# Nanobody substitutions against an AA1-like domain-containing protein

The target was an AA1-like domain-containing protein from Sordariales.

Target sequence: MPSHLNHLLLISITLLHITYASSPPTWTFTAYPLPSCASEPTISLNGTGEVECTETAQQMRSYRFSATTETATNWSYSVRLYDQKECLYLSMIHDERDGECQGVGFWSWNVFGFER

Starting nanobody, numbered sequentially rather than by an antibody scheme: QVQLQESGGGLVQAGGSLRLSCAASGTLTSNLQPGWYRQAPGKEREFVATITRRGTTLYADSVKGRFTISRDNAKNTVYLQMNSLKPEDTAVYYCAVVDIGSRRSPRDVDYWGQGTQVTVSS

In silico complex, binder last:
Amino acid sequence: MPSHLNHLLLISITLLHITYASSPPTWTFTAYPLPSCASEPTISLNGTGEVECTETAQQMRSYRFSATTETATNWSYSVRLYDQKECLYLSMIHDERDGECQGVGFWSWNVFGFER
Amino acid sequence: QVQLQESGGGLVQAGGSLRLSCAASGTLTSNLQPGWYRQAPGKEREFVATITRRGTTLYADSVKGRFTISRDNAKNTVYLQMNSLKPEDTAVYYCAVVDIGSRRSPRDVDYWGQGTQVTVSS
């Protein structure tokens, strides 16, 4: 009786130590056709991966972006915003400020992953 | 990893034309934006032209109307047609690729070719 309880407890402790991996990092992105994140966003997205270049249906004038960081790998995400369509690289505006509203005009964006 | 090889440089008289080619060793995906830079003796390397996968282009003011960038996506090759060449166009021309998804600033070039000399005589 006691040896069986001790064996079950040891198995349970070992399984608990094996089972937990950290969650993948996530991000949120909202974008607004008005400055200062005013009124309703026309883009409101959550994601867990990179996003290839995406064009907006109209010029955006402000946005918010935030991302979590995976503690096991230091992996996280950032957004890039482009004044022109197709993410033309010389038109890039990049200002990584987690969660704060940023007043910039853009026509395209992408999300890329990096190790902090 | 992208390796870039330029060809088509040479000596040409003013008013003449040259066509530069840049062959890429890997697929130029939509994140990889190829272009051309040049460096004249004693000057800093300067932007010339770039093209997106769908054909959106940007040119330096000094070459607008004379130079045309193009690409062949099936061949992973980028071209620079240079017309109405002037002695001021004399430089080493570099193929360049920017990775808009990289951690580096997207204004920083991620891959450079070795360069090809263009010399325009008067």
């Amino acid at each position: 009786m006691p040896s069986h309880l001790n064996h079950l407890l040891l198995i349970s402790i070992t399984l608990l130590h094996i089972t937990y991996a950290s969650s993948p990092p996530t991000w949120t992105f909202t974008a607004y056709p008005l400055p200062s994140c005013a009124s309703e966003p026309t883009i409101s997205l959550n994601g867990t991966g990179e996003v290839e270049c995406t064009e907006t249906a109209q010029q955006m004038r402000s946005y918010r972006f935030s991302a979590t960081t995976e503690t096991a790998t230091n992996w996280s995400y950032s957004v890039r915003l482009y004044d022109q369509k197709e993410c033309l690289y010389l038109s890039m505006i990049h200002d990584e400020r987690d969660g704060e509203c940023q007043g910039v005009g853009f026509w395209s964006w992408n999300v890329f992953g990096f190790e902090r | 990893q992208v390796q870039l090889q330029e060809s088509g440089g040479g000596l040409v008289q003013a008013g003449g034309s040259l066509r530069l080619s840049c062959a890429a060793s890997g697929t130029l995906t939509s994140n990889l934006q190829p272009g051309w830079y040049r460096q004249a003796p004693g000057k800093e390397r300067e932007f010339v032209a770039t093209i997106t996968r769908r054909g959106t282009t940007l040119y330096a003011d000094s070459v607008k109307g004379r130079f045309t960038i193009s690409r062949d996506n099936a061949k992973n090759t980028v071209y620079l047609q240079m017309n109405s060449l002037k002695p001021e166009d004399t430089a080493v021309y570099y193929c360049a690729v920017v990775d808009i998804g990289s951690r580096r600033s997207p204004r920083d070039v991620d891959y450079w070719g070795q360069g090809t000399q263009v010399t325009v005589s008067s």

All structures and effects described here were computed, not measured experimentally.

## Trial 1: V98F

Val98, in the binder's CDR3, packed against target Tyr89. V98F was predicted to weaken binding relative to the starting design, which remained the reference. Phe98 still touched Tyr89, but binder Ile100 no longer did. The ring may have been too bulky for the space beside the tyrosine.

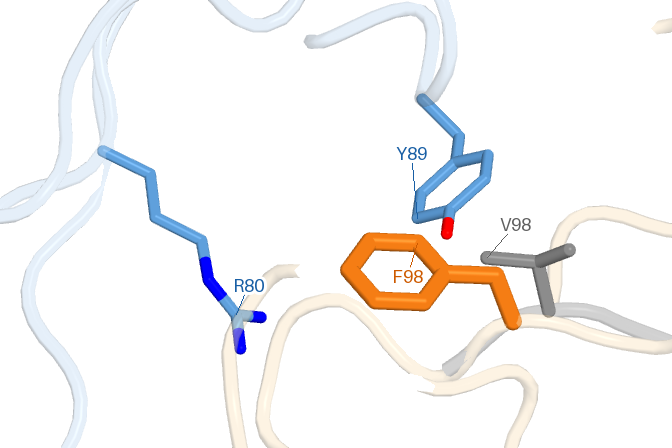
V98F near target Arg80 and Tyr89, with the old side chain gray, the new one orange and target residues blue. These views use one predicted model apiece and draw its polar contacts as dashes; the discussion ignores those that don't recur across predictions.

## Trial 2: G101T

Binder Gly101, also in CDR3, had no consistent contact with the target. One would expect the G101T variant to bind about as tightly as the reference, and it was not kept. Thr101 only grazed target Arg80, while binder Ile100 lost its packing on Tyr89. The added side chain apparently found little to do.

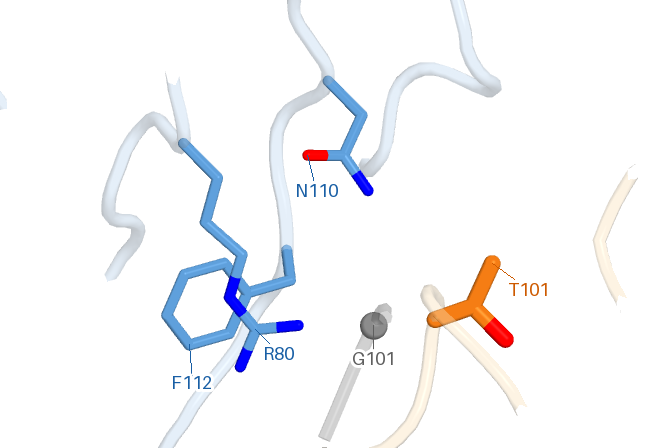
G101T with target Arg80, Asn110 and Phe112.

## Trial 3: Q33E/T50I/R53Y/R103I

In CDR1, binder Gln33 hydrogen-bonded to the backbone of target Glu86, Cys87 and Tyr89 and packed on Leu88 and Tyr89. Binder Thr50 rested against Tyr89, Arg53 brushed Glu86, and Arg103 lightly touched Arg80 and the Phe112–Phe114 stretch.

The variant showed greatly reduced predicted binding, could not be placed reliably on the target and was dropped. Glutamate lacks glutamine's side-chain hydrogen-bond donor and would bring a negative charge near target Glu86. That made Q33E a plausible cause, though it was not isolated.

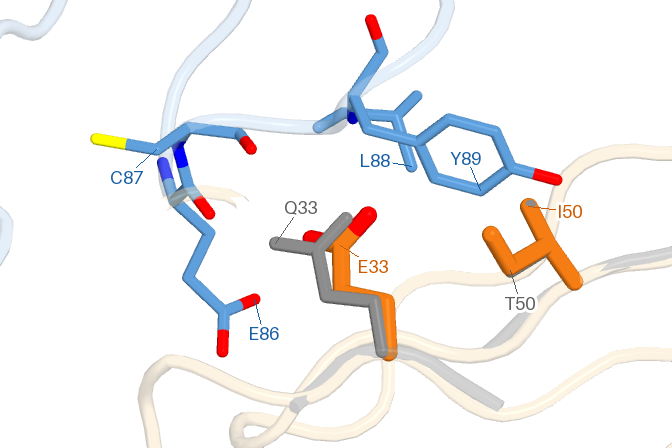
Q33E and T50I laid onto the reference pose, with target Glu86, Cys87, Leu88 and Tyr89.

## Trial 4: L58G/V98F/I100Y/R107M

Binder Leu58, in CDR2, packed on target Leu88 and Leu90, and Val98 and Ile100 both met Tyr89. Ile100 also made backbone hydrogen bonds to target Arg80 and Asn110, while binder Arg107 bonded to the backbone of Met92.

With these substitutions, the modelled complex was far weaker, so the reference stood. No dependable binding mode emerged. Two new rings may have crowded Tyr89, but the other substitutions could also have contributed.

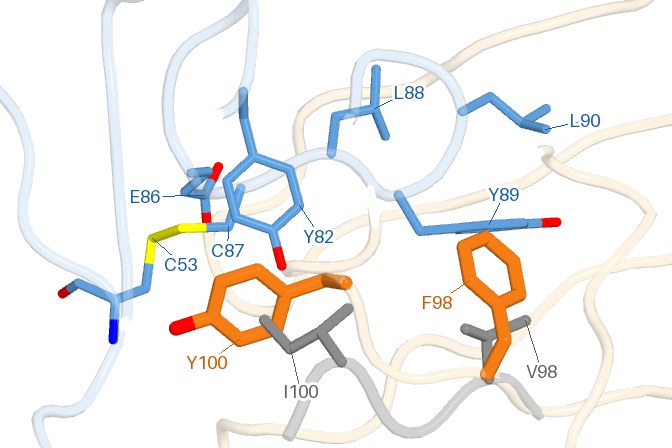
I100Y and V98F laid onto the reference pose, with target Tyr82 and the Glu86–Leu90 loop.

## Trial 5: R103F

Binder Arg103, in CDR3, only skimmed target Arg80, Phe112, Gly113 and Phe114. R103F was predicted to leave binding essentially as it was, and was not carried forward. Phe103 packed on Phe114 and made a backbone hydrogen bond to Arg80. The contacts did not explain why these additions brought no gain.

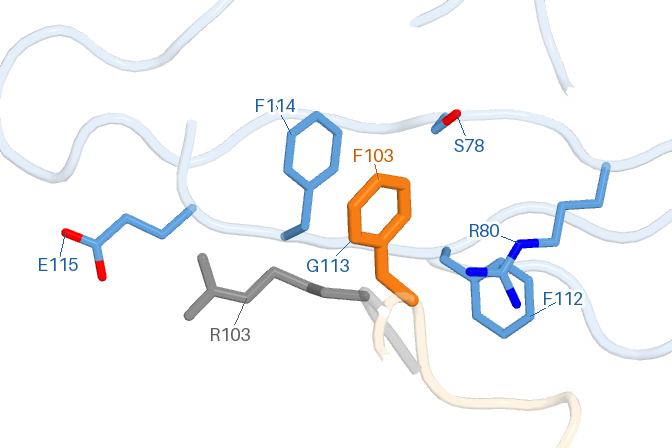
R103F with target Arg80, Phe112, Phe114 and Glu115.

## Trial 6: P106G

Binder Pro106, in CDR3, packed against target Arg80 and Met92. One would expect the P106G variant to bind more tightly, and it became the reference. Gly106 made only glancing contact with Arg80 and Tyr89, so its own packing could not account for the gain. Proline restricts the backbone, and glycine may have let the loop settle more comfortably.

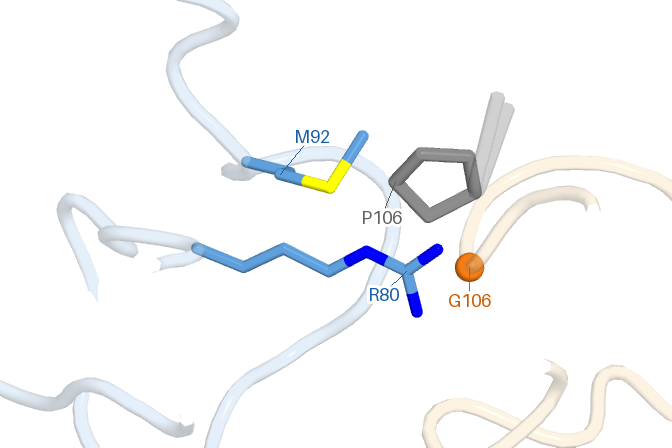
P106G with target Arg80 and Met92.

## Trial 7: R107S

In the new reference, binder Arg107 packed on target Met92 and hydrogen-bonded to its backbone. The R107S variant showed reduced predicted binding and was set aside. Ser107 touched Tyr89 but kept neither interaction with Met92, probably because it lacked arginine's reach.

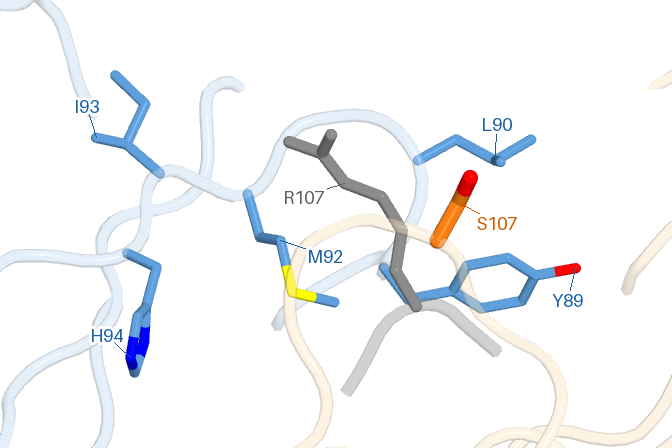
R107S with target Tyr89, Met92 and His94.

## Trial 8: V98F

Binder Val98 still packed on target Tyr89 in the Gly106 background. When V98F was introduced here, the predicted complex was much weaker, and the reference was unchanged. The variant had no trustworthy placement on the target. A presumably more flexible CDR3 did not seem to make room for the ring.

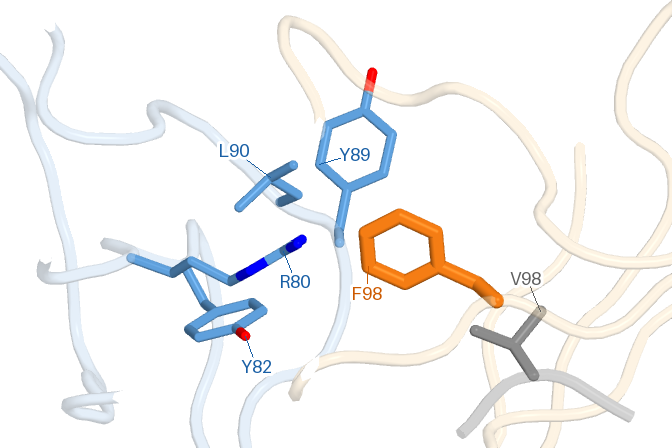
V98F with target Arg80, Tyr82, Tyr89 and Leu90.

## Trial 9: Q33F/G55R/T56I/R107F

Binder Gln33 bonded to the backbone of the target's Glu86–Tyr89 loop, and Arg107 to that of Met92. In CDR2, Gly55 grazed target Glu86 and Thr56 hydrogen-bonded to it. Together, the substitutions were predicted to weaken binding, and they were discarded.

Phe33 packed on target Cys87, Leu88 and Tyr89, Ile56 on Lys85, and Phe107 on Arg80, Tyr89 and Met92. Arg55 hardly reached Glu86. The original side-chain hydrogen bonds were gone, as was the backbone bond from binder Ile100 to Asn110. The new packing apparently did not make up for these losses, although no single substitution could be blamed.

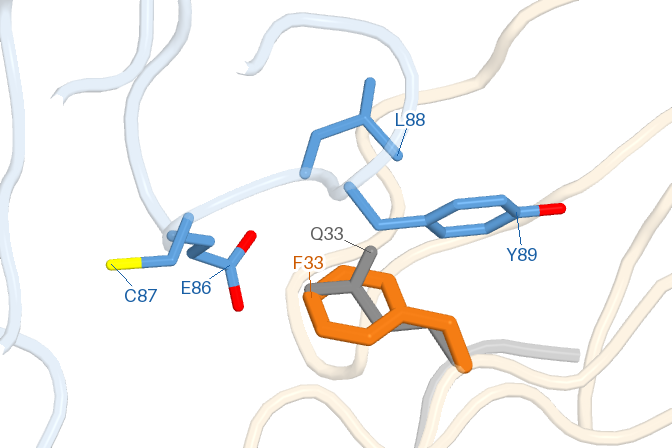
Q33F with target Glu86, Cys87, Leu88 and Tyr89.

## Trial 10: V98Y

Binder Val98 offered target Tyr89 a small, branched surface. One would expect the V98Y variant to bind more weakly than the reference, which was retained. Tyr98 packed on both Tyr89 and Met92, while binder Arg103 shifted from target Trp75 to Phe112. As with phenylalanine, the extra bulk may have disturbed how CDR3 sat.

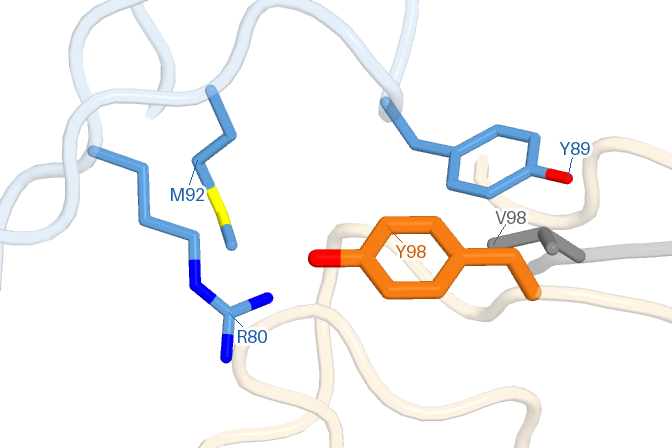
V98Y with target Arg80, Tyr89 and Met92.

## Trial 11: Q33L/R53K/T57D/S105I

Binder Gln33 hydrogen-bonded to the target loop's backbone. The others were peripheral: Arg53 brushed target Glu86, Ser105 brushed Arg80, and Thr57 had no regular partner.

The variant showed a large drop in predicted binding and was not adopted. Its position on the target was uncertain. Leucine cannot make glutamine's side-chain hydrogen bonds, a possible explanation that the accompanying substitutions left unconfirmed.

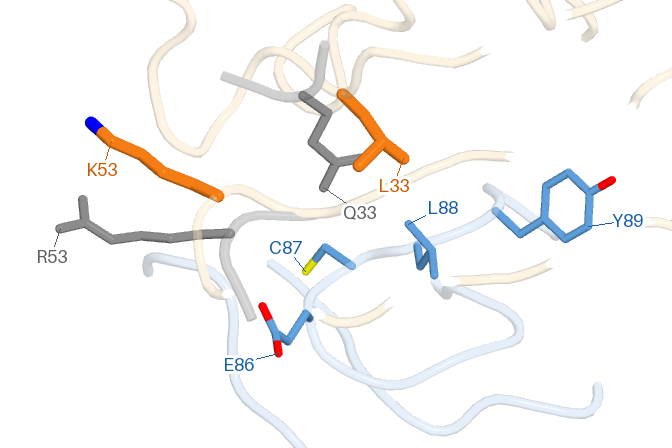
Q33L and R53K with target Glu86, Cys87, Leu88 and Tyr89.

## Trial 12: T52R/V98F/G106Y/R107S

Binder Thr52, in CDR2, packed on target Glu86 and hydrogen-bonded to it. Val98 met Tyr89, Gly106 lay lightly against Arg80 and Tyr89, and Arg107 held Met92.

With these substitutions, the computed complex was far weaker and had no convincing pose, leaving the reference in place. V98F and R107S had each been unfavorable alone, so the result said little about T52R or G106Y.

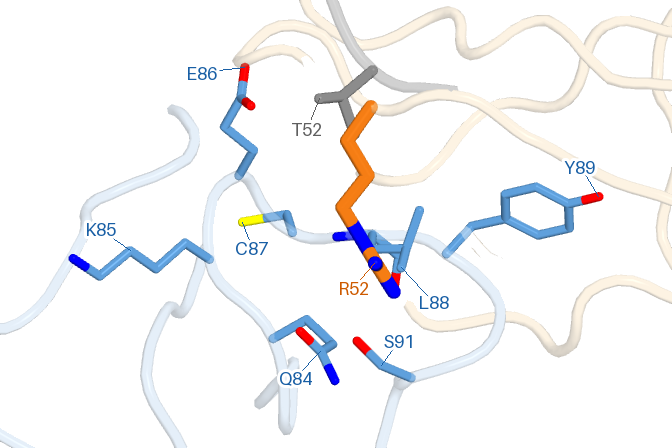
T52R laid onto the reference pose, with target Lys85, Glu86 and Leu88.

## Trial 13: T52S/V98W/S102D/R107Q

Binder Thr52 engaged target Glu86, Val98 touched Tyr89, Ser102 made a backbone hydrogen bond to Arg80, and Arg107 bonded to Met92. The combination was predicted to weaken binding severely and was rejected.

There was no reliable complex to inspect. Tryptophan at 98 was a likely contributor, given how smaller rings had fared. Any attraction between Asp102 and target Arg80 was not enough to rescue the variant.

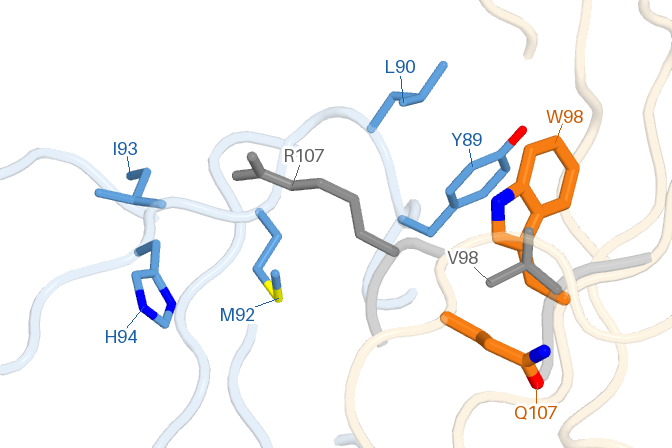
R107Q and V98W laid onto the reference pose, with target Tyr89, Met92 and His94.

## Trial 14: T56I

The hydroxyl-bearing binder Thr56 hydrogen-bonded to target Glu86. One would expect the T56I variant to bind more tightly, and it became the reference.

Ile56 gave up that bond and packed on target Lys85, plausibly against the nonpolar stem of its side chain. Binder Thr52 and Arg54 were still available to Glu86, which may have made the bond dispensable. T56I had also been part of trial 9, showing how a combination can mask a useful substitution.

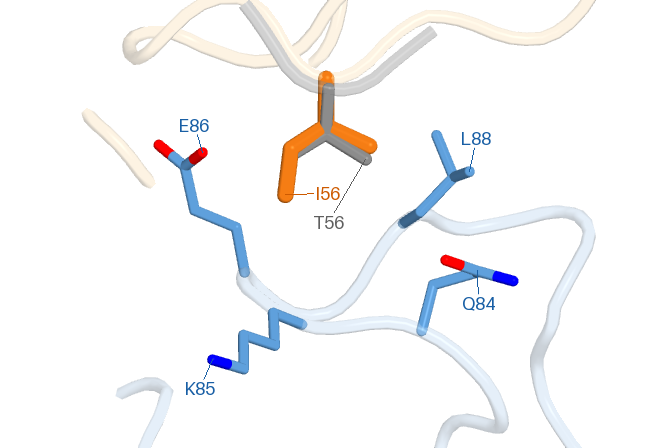
T56I with target Gln84, Lys85, Glu86 and Leu88.

## Trial 15: L32E/I56T/L58T/S105G

Binder Leu32, in CDR1, had no persistent target contact. Ile56 packed on target Lys85, Leu58 covered Leu88 and Leu90, and Ser105 grazed Arg80 and Met92. The variant showed improved predicted binding and took over as the reference.

Glu32 stayed out of contact, Thr56 regained its bond to Glu86, and Thr58 packed only on Leu90. Binder Gly105 and Arg103 both gained backbone hydrogen bonds to Arg80, Ser30 bonded to target Glu52, and Ile100 packed on Tyr82. Meanwhile, binder Gln33 and Arg54 lost their backbone-mediated bonds with Glu86, and Thr52 left Leu88.

This suggested a small repositioning that suited CDR3, perhaps helped by another glycine. The gain belonged to the set, and did not show that returning to Thr56 helped.

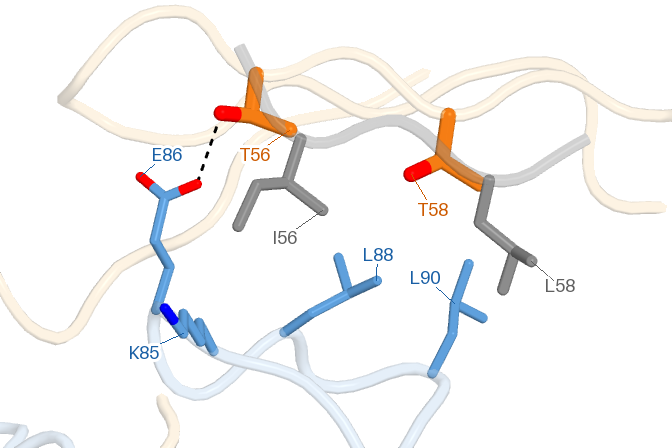
L58T and I56T with target Lys85, Glu86, Leu88 and Leu90.

## Trial 16: T50L/R54Y/T58M/V98W

Binder Thr50 and Val98 packed on target Tyr89, Thr58 touched Leu90, and Arg54 formed salt bridges with Glu55 and Glu86. When these substitutions were introduced, the modelled complex was much weaker, so none was kept.

Leu50 packed on Tyr89 and Leu90, Met58 on Leu90, and Trp98 on Tyr89. Tyr54 touched Glu86 but could form no salt bridges. Binder Arg107 gained a backbone bond to Tyr89, but Gly105 lost its bond to Arg80, Arg103 its bond to Glu115, and Thr52 its packing on Glu86. Lost charge pairing and crowding around Tyr89 were both plausible causes.

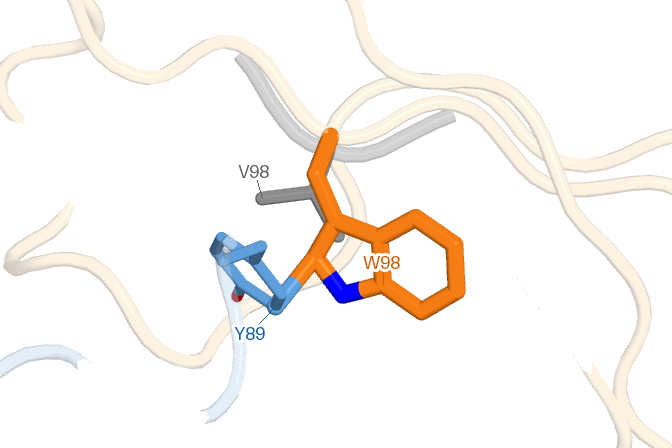
V98W beside target Tyr89.

## Trial 17: T58L

Binder Thr58 packed on target Leu90. T58L was predicted to weaken binding, and threonine stayed. Leu58 reached Leu88 as well as Leu90, and binder Gln33 recovered its bond to the Glu86 backbone. These added contacts did not explain the loss. Still, the reversal isolated a preference for threonine over leucine in this background, perhaps because the smaller residue allowed better overall seating.

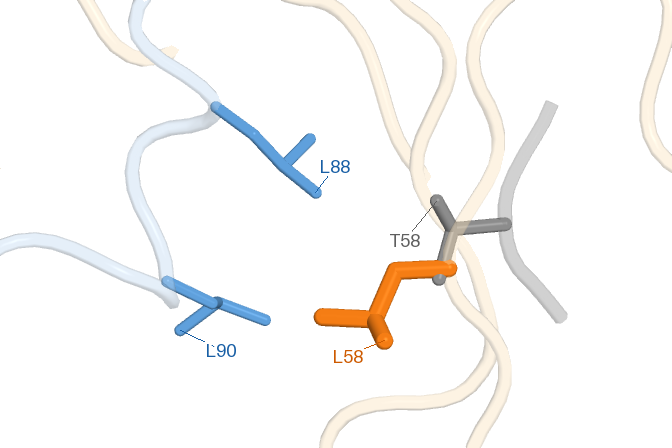
T58L with target Leu88 and Leu90.

## The final design and what the target wants

The best design came from trial 15 and differed from the start by L32E/L58T/S105G/P106G. It was predicted to bind far better than the starting nanobody, with a confidently modelled interface.

Final sequence: QVQLQESGGGLVQAGGSLRLSCAASGTLTSNEQPGWYRQAPGKEREFVATITRRGTTTYADSVKGRFTISRDNAKNTVYLQMNSLKPEDTAVYYCAVVDIGSRRGGRDVDYWGQGTQVTVSS

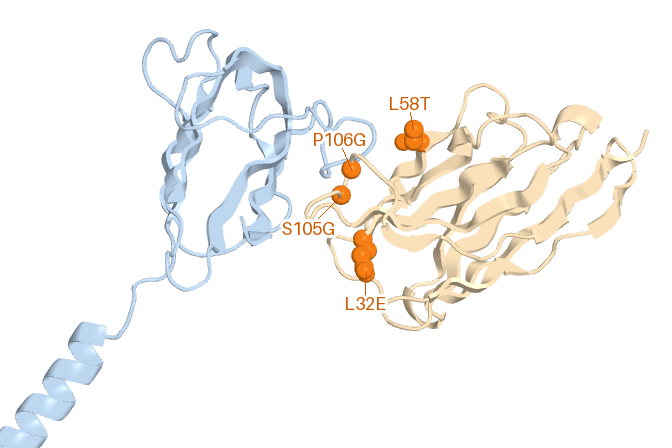
The final complex, with the target pale blue, the binder pale orange and side chains that differ from the start as orange spheres.

The predictions favored a close fit around the target's Glu86–Leu90 loop. Target Tyr89 was central, packing against binder Gln33, Thr50 and Val98 and hydrogen-bonding to framework Tyr37. Position 98 suited compact valine. Position 33 appeared to need glutamine's bonds to the target backbone, though it was only changed in combinations. Target Leu90 was covered by binder Phe47 and Thr58, with threonine preferred to leucine at 58.

The target's acidic residues were matched by donors and positive charge: binder Arg54 paired with Glu55 and Glu86, Thr52 bonded to Glu86, and Ser30 to Glu52. Position 56 worked with either threonine facing Glu86 or isoleucine against Lys85.

Target Arg80 was held by the CDR3 backbone at binder Ile100, Ser102, Arg103 and Gly105, with Ile100 also engaging Tyr82, Cys87 and Asn110. Glycine beat proline at 106 and was part of a favorable set at 105. Arginine was preferred to serine at 107 and finally rested on target His94. Position 103, beside target Phe114, accepted arginine or phenylalanine.

The predictions argued most clearly against aromatic residues at 98, and more tentatively against replacing Gln33 or Arg54. They also gave little reason to add bulk just to touch more of this target, since several improvements came with smaller side chains.